This site, on a histidine kinase/HSP90-like ATPase domain-containing protein from Acinetobacter, posed a mixed chemical problem. A binder had to satisfy the backbone hydrogen-bonding groups of two strand edges, cover nonpolar side chains on the neighboring helices, and accommodate a polar, partly charged rim. All structures and binding effects here were computed and would need experiments to confirm them.

Target: MKNFSGIAQITDDGIKKHFKNMEPYKAIFELVWNGFDARASNVNVRLHKNALGTVDSVSICDDGDGIDLLNLDNSFQKFNESNKKNDDDLHGSHGRGRLAFHKLANEAVWFTKYKNENAKIRISADTISKYEGELISTENQMGFVSNLKSGTCVVLSSLYPKFKFPSDESFLDSIKKDFVHDKKRQLIEIMA

Starting 64-residue minibinder: MSSRERLRKAQRAIRQAVRESDDEDPEFIFFIPRLSDEDLARLVAFAAEMQRRNPRVRFYLVIL

Modelled complex:
Amino acid sequence: MKNFSGIAQITDDGIKKHFKNMEPYKAIFELVWNGFDARASNVNVRLHKNALGTVDSVSICDDGDGIDLLNLDNSFQKFNESNKKNDDDLHGSHGRGRLAFHKLANEAVWFTKYKNENAKIRISADTISKYEGELISTENQMGFVSNLKSGTCVVLSSLYPKFKFPSDESFLDSIKKDFVHDKKRQLIEIMA
Amino acid sequence: MSSRERLRKAQRAIRQAVRESDDEDPEFIFFIPRLSDEDLARLVAFAAEMQRRNPRVRFYLVIL
Repeated sequence: MKNFSGIAQITDDGIKKHFKNMEPYKAIFELVWNGFDARASNVNVRLHKNALGTVDSVSICDDGDGIDLLNLDNSFQKFNESNKKNDDDLHGSHGRGRLAFHKLANEAVWFTKYKNENAKIRISADTISKYEGELISTENQMGFVSNLKSGTCVVLSSLYPKFKFPSDESFLDSIKKDFVHDKKRQLIEIMA
Repeated sequence: MSSRERLRKAQRAIRQAVRESDDEDPEFIFFIPRLSDEDLARLVAFAAEMQRRNPRVRFYLVIL
């Protein structure tokens, strides 16, 4: 009852081949766009540092609608589905873009609240065709999500060692490239 | 949603993220839909004050 799971018809390798040409940092941007596709008013990315100063996890949090579990299961069963031809990239590719996380991390956990229902969903890069879910109490929900009417935080962990955040100039360059090329977008660094 | 309402929600999100972080040196990147010039200035001032109160925090704002 409180535990559930699903599996895609396509293999783990088939899913990974779909993303093989994606720049790894774009996986974070796919998760950001998932928030806005869920009608979030903002999305925040937190780089979690351990005591040694190394980024050991990344969270992407939004105040959107949350994850509808029926839509999650449907998207896994129909991995190659596309709504319309007008969506020519992974932006707005509901249910597929979240799997891009494997470009950066071995594990992703979504803490989500949808219509007052709290859930935790986990996907492992080694078995990316499968998800494991659990309905959770408010007490076991992340504080950021529990304080919202709805929303999602996805936590990426076991980051691949070659990615260095946030001092990695290439990550900031990716933000500038993907978000600042348009005259209407700005990157503002708040300096002490 | 109005610019002012987006500002208020962005401020709330920043406050909550800082309050809930146990990290020693957390870094936050906030992606926010476009605000009026006045509201953007208010958001930047708010984030600067939050950093002043929490000197280990780094903030980046990406305005869409």

The binder's first strand paired with target V43, V45 and L47, and its second with Q186, I188 and I190, while two helices added contacts alongside. Each variant was made from the baseline, the best design up to that point.

## Variant 1: position 60

Y to W at position 60 was predicted to be harmless. On the binder's second strand, both rings lay against target L172, L187 and E189, so the larger one found no new partner. The baseline stayed.

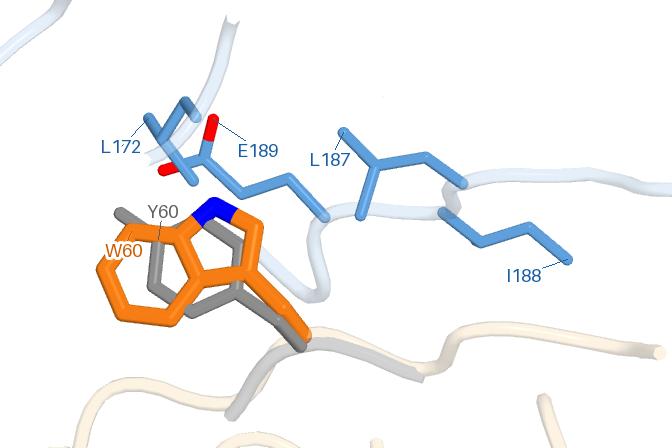
Y to W at position 60 near target L172, L187 and E189, with the old side chain gray, the new one orange and target residues blue. Throughout, dashed lines are the polar contacts of just the one model drawn; the discussion ignores those that don't recur across predictions.

## Variant 2: positions 17 and 23

A to K at position 17 with D to P at position 23 was predicted to weaken binding. The lysine reached from the first helix to target N44, C61 and F144, but the loop proline could not replace the aspartate's hydrogen bond to target H48. Binder E27 also lost its backbone pairing with target L47. Those losses may have outweighed the new contacts, and both mutations were dropped.

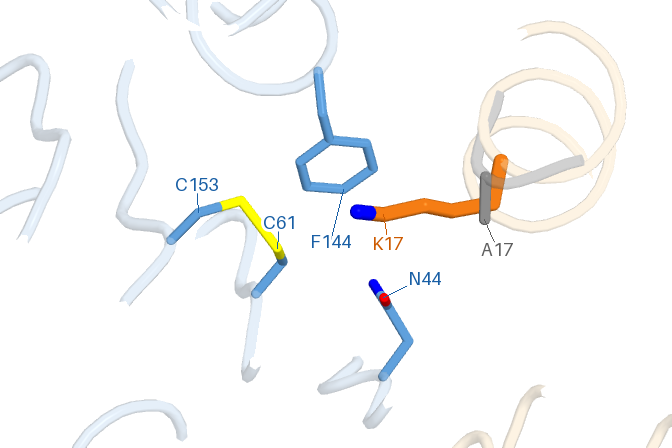
A to K at position 17 near target N44, C61 and F144.

## Variant 3: positions 13 and 27

Combining A to D at position 13 with E to G at position 27 was computed to be unfavorable. The aspartate gained a hydrogen bond to target N42. Glycine kept the first strand's backbone bond to target L47, but gave up the side-chain packing and the salt bridge to target K49. That loss, with glycine's flexibility, was a plausible cause, and the pair was discarded.

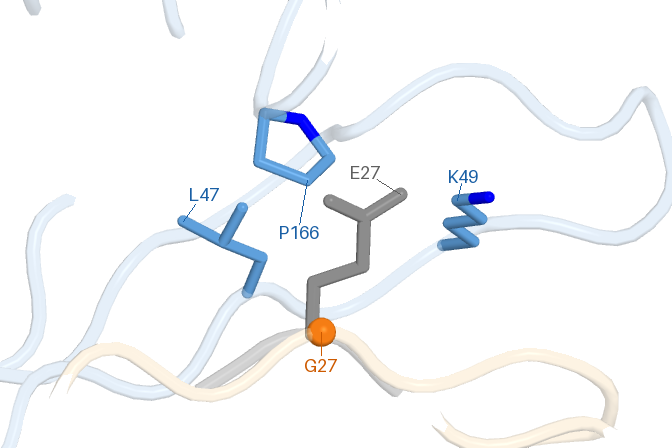
E to G at position 27 beside target L47 and K49.

## Variant 4: position 48

A to Q at position 48 left predicted binding about the same. Alanine on the second helix had only grazed target I190, and glutamine made fuller contact without evident benefit. Alanine was retained.

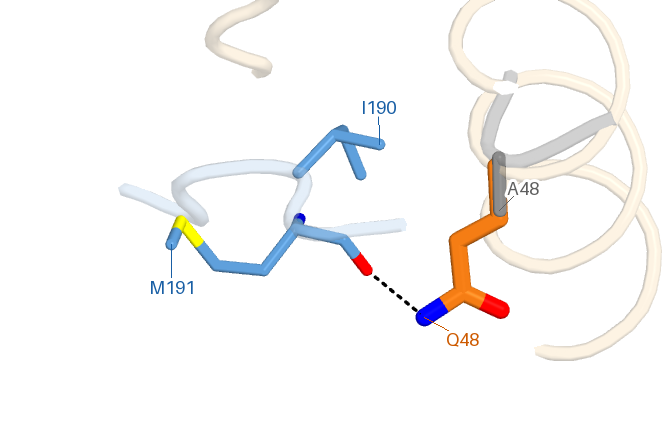
A to Q at position 48 near target I190 and M191.

## Variant 5: position 51

Q to I at position 51 was computed to be neutral and was not adopted. Isoleucine still touched target I190 and A192 but lost the hydrogen bond to the A192 backbone. Nonpolar contact, including a new one from binder V44 to target I190, may have compensated.

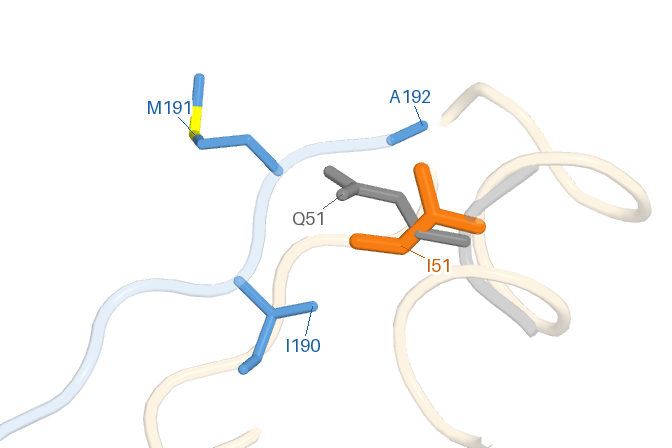
Q to I at position 51 beside target I190 and A192.

## Variant 6: positions 17 and 20

With A to G at position 17 and E to G at position 20, the design was expected to be a weaker binder. A17 had contributed little contact, whereas E20 had rested on target G143 and F144 and hydrogen-bonded to N147 and the F144 backbone. Glycine lost all of this, and two glycines may also have loosened the first helix. Neither was kept.

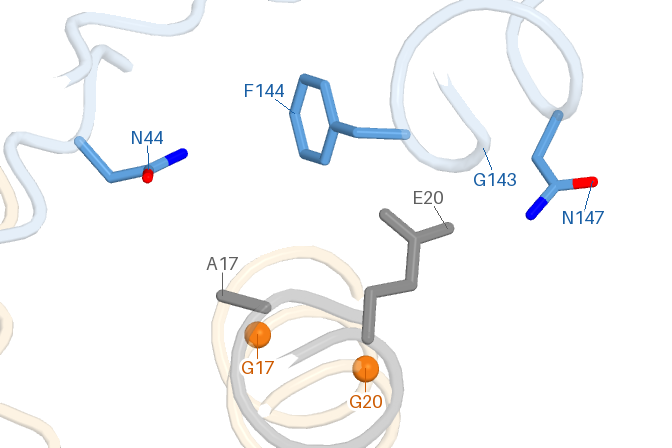
E to G at position 20 and A to G at position 17, near target G143, F144 and N147.

## Variant 7: positions 31 and 47

F to D at position 31 plus A to E at position 47 was predicted to bind far more weakly. No reliable complex emerged, and the pair was rejected. Binder F31 had sat among target V32, F36, V43, V45 and F179, and binder A47 against target I190. Both mutations put charge at nonpolar contacts, where shedding water was probably costly.

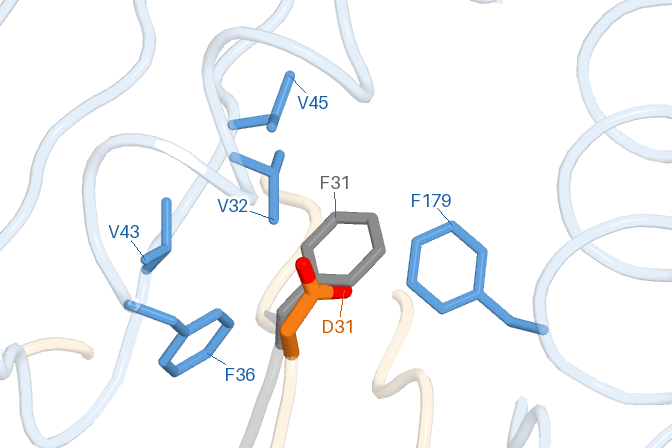
F to D at position 31, overlaid on the earlier pose among target V32, F36, V43, V45 and F179.

## Variant 8: position 29

I to F at position 29 was predicted to strengthen binding. Isoleucine on the first strand had touched target V45 and F171. Phenylalanine preserved the backbone bond to V45 and spread across L47, F171, L172 and I175, apparently filling this hydrophobic patch more completely. It became the baseline.

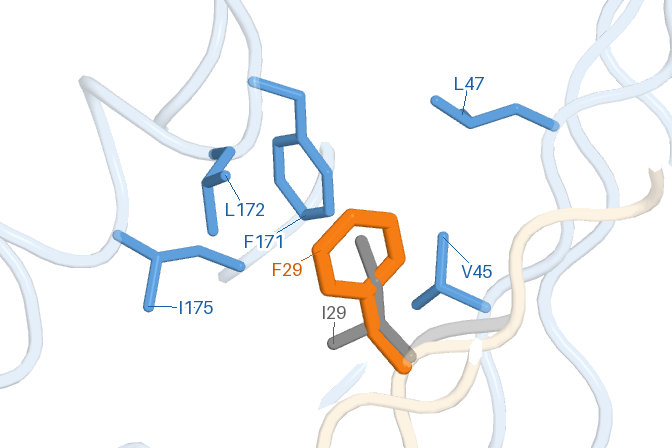
I to F at position 29 among target V45, L47, F171, L172 and I175.

## Variant 9: position 29

F to V at position 29 was computed to be unfavorable. The backbone bond survived, but valine's side chain reached only target I175. Although β-branched residues suit strands, reach seemed to matter more here, and phenylalanine stayed.

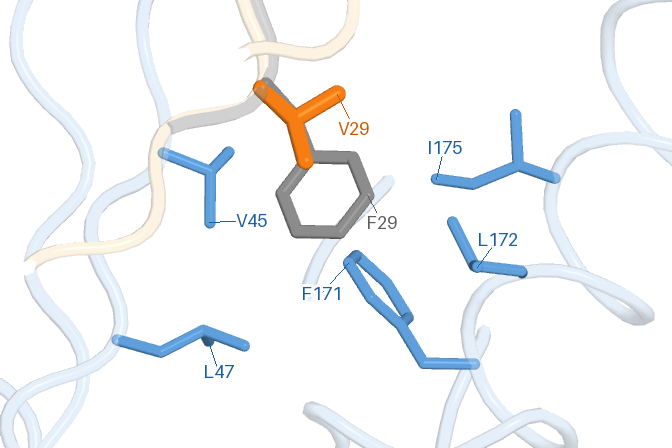
F to V at position 29 near target L47, F171, L172 and I175.

## Variant 10: positions 17 and 31

A to G at position 17 with F to Y at position 31 was predicted to be very harmful. Position 17 had no stable target contact either way. Tyrosine kept most of the phenylalanine's contacts but lost target F179. Its hydroxyl may have fitted poorly in the nonpolar pocket, though the glycine could have contributed by destabilizing its helix. The baseline stood.

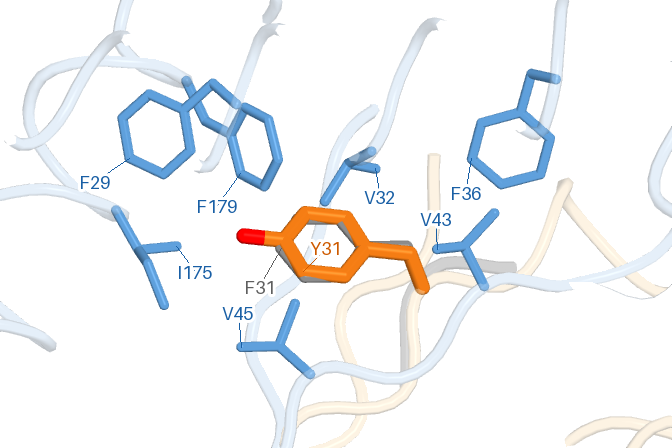
F to Y at position 31 among target V32, F36, V43, V45 and F179.

## Variant 11: positions 31 and 40

F to W at position 31 and L to F at position 40 gave what was expected to be a much weaker binder. It had no dependable pose and was set aside. Both mutations added bulk, one in the pocket beside target F36 and F179 and the other against target I188, so crowding at either was possible.

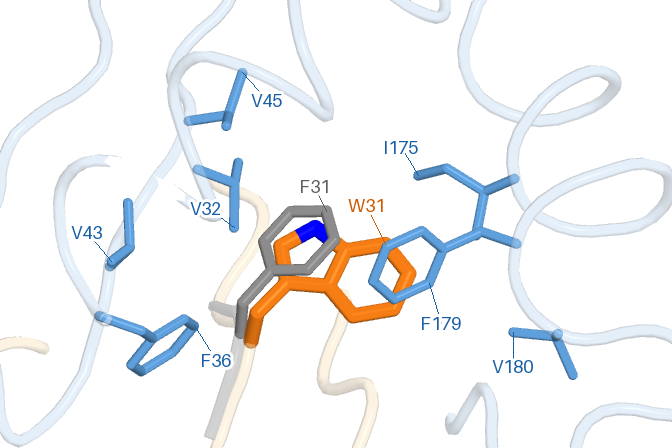
F to W at position 31, overlaid on the earlier pose near target F36, V45 and F179.

## Variant 12: position 33

P to S at position 33 was predicted to weaken binding greatly. Proline had rested on target F36 just beyond the binder's first strand, and with serine no convincing pose was found. The ring probably supplied both nonpolar contact and a backbone restraint that shaped the loop. Proline remained.

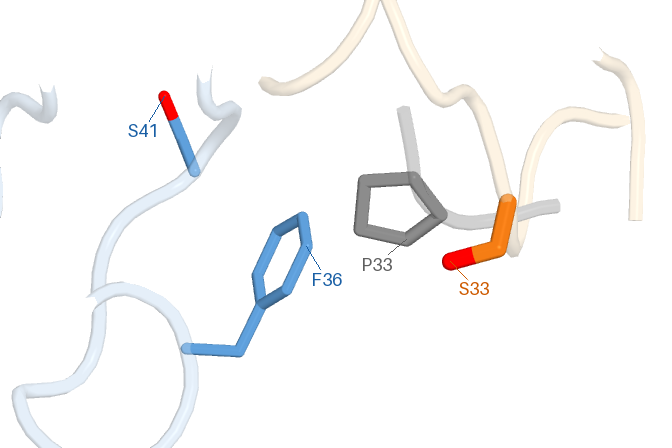
P to S at position 33, overlaid on the earlier pose beside target F36 and S41.

## Variant 13: positions 1 and 59

M to S at position 1 with F to K at position 59 was predicted to bind more weakly. Serine lost the methionine's contact with target S41. Lysine kept both the backbone bond and the packing with target I190, though it brought charge near that nonpolar residue. The contacts did not single out a cause, and neither mutation was kept.

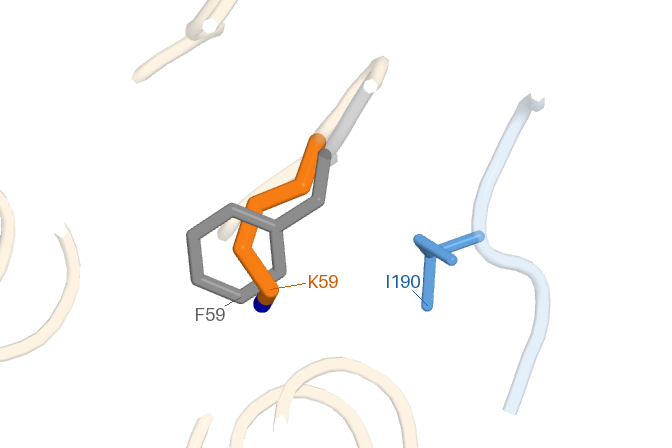
F to K at position 59 beside target I190.

## Variant 14: positions 31 and 60

Pairing F to Y at position 31 with Y to F at position 60 was computed to be strongly unfavorable. The binder docked differently: Y31 left its pocket, hydrogen-bonded to target D168 and paired with the I188 and I190 backbone, while F60 moved to target V43. This again suggested a poor fit for the hydroxyl in the pocket, without isolating it. The baseline was unchanged.

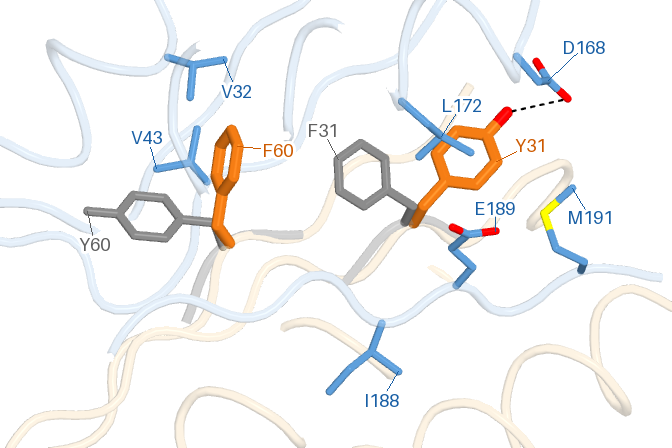
F to Y at position 31 and Y to F at position 60, with the old binder overlaid on the new pose near target V43, D168, I188 and E189.

## Variant 15: positions 26 and 59

P to V at position 26 with F to I at position 59 was predicted to bind more tightly. Proline had made no lasting target contact, whereas valine lay against target R46 and H48. Isoleucine preserved the packing and backbone bond at target I190. Binder A13 and A17 also settled onto target F144, and binder E20 gained a salt bridge to target R46. Both new residues favor strands, which may have helped, but their effects were not separated. This became the baseline.

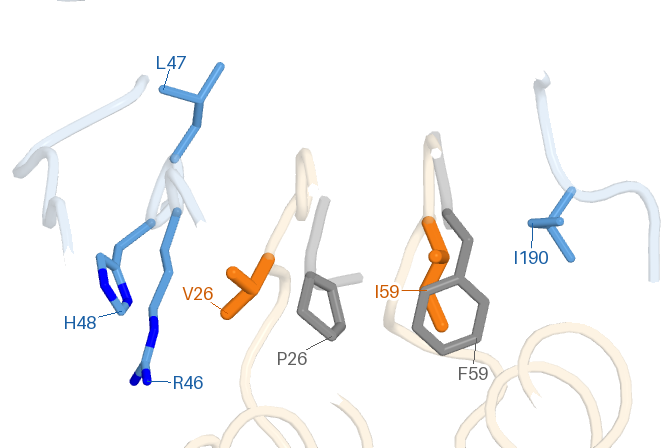
F to I at position 59 and P to V at position 26, with target R46, H48 and I190.

## Variant 16: positions 30 and 48

F to L at position 30 with A to D at position 48 made little predicted difference. Position 30 traded target N44 for N42, and the aspartate only brushed target I190 and M191. Neither position seemed demanding, and the pair was not adopted.

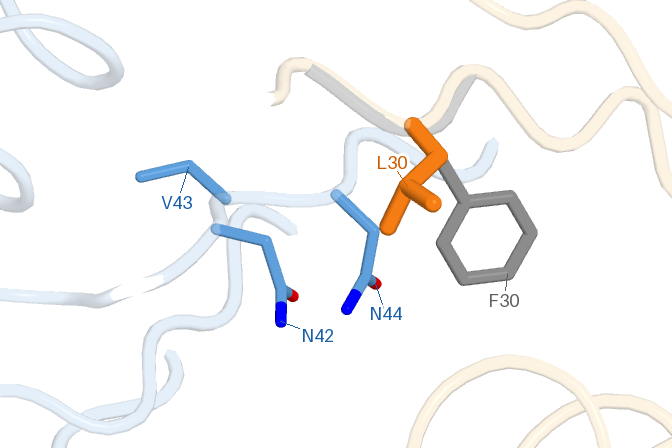
F to L at position 30 near target N42 and N44.

## Variant 17: positions 19 and 62

R to E at position 19 plus V to L at position 62 was predicted to be harmless. The first removed a marginal contact with target N147. The second added target L187 to existing contacts with I175 and F179, but with no net gain the baseline held.

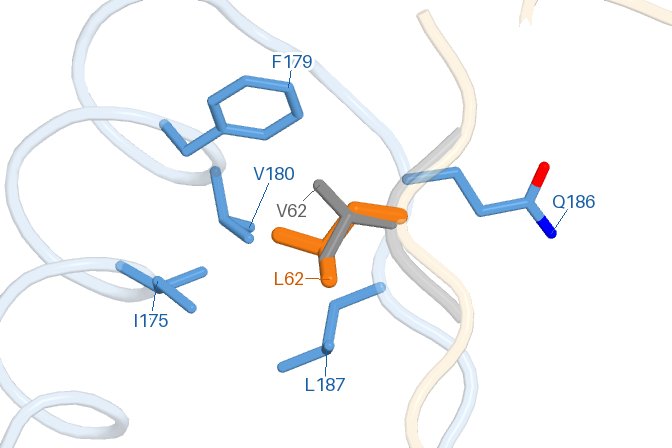
V to L at position 62 near target I175, F179 and L187.

## Variant 18: position 60

Y to N at position 60 was computed to be roughly neutral and was not kept. Asparagine only skimmed target L172, L187 and E189, and binder R58 lost its salt bridge to E189. Since tryptophan had also made little difference, the ring here appeared dispensable.

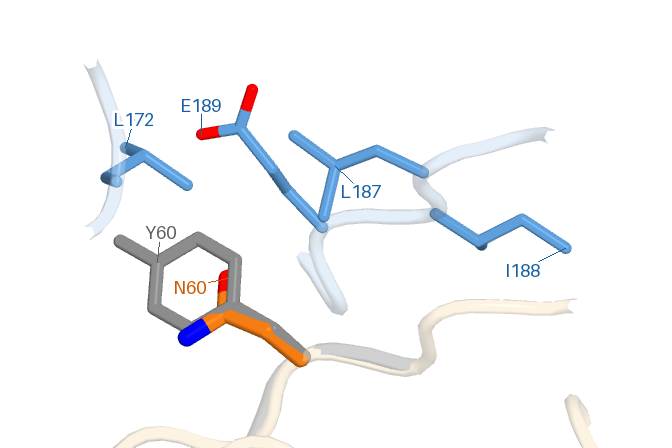
Y to N at position 60 near target L172, L187 and E189.

## What the predictions favored

The best design carried P to V at position 26, I to F at position 29 and F to I at position 59. It was expected to be a much stronger binder than the start, with a confidently modelled interface.

Final sequence: MSSRERLRKAQRAIRQAVRESDDEDVEFFFFIPRLSDEDLARLVAFAAEMQRRNPRVRIYLVIL

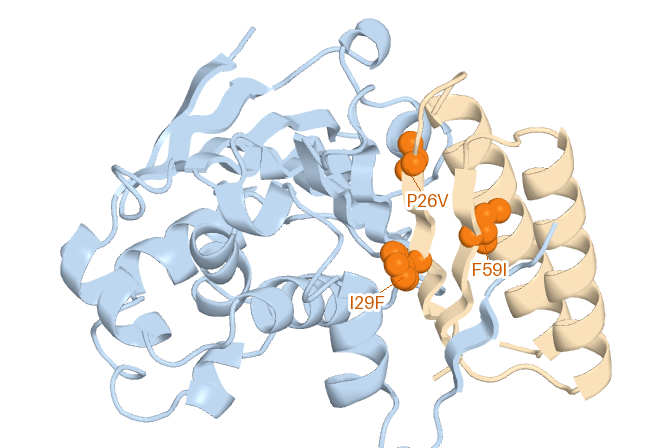
The final complex, with the target pale blue, the binder pale orange and side chains that differ from the start as orange spheres.

The predictions favored a binder that paired with both target strand edges and filled the nonpolar surface between them. Position 29 did best with phenylalanine, spanning target L47, F171, L172 and I175. Position 31 favored phenylalanine in the pocket of target V32, F36, V43, V45 and F179, and position 33 favored proline against target F36.

Around that core, the models preferred the β-branched pair V26 and I59, and supported keeping binder E20 near target R46 and F144 and binder E27 near target K49. Positions 30, 48, 51, 60 and 62 tolerated the replacements tried, and extra contact there brought no clear predicted gain.

The changes to avoid were a smaller side chain at position 29 and serine at 33. On the evidence of paired mutations, the predictions also disfavored charge, a hydroxyl or extra bulk at 31, lysine at 59, and glycine in place of the two rim glutamates.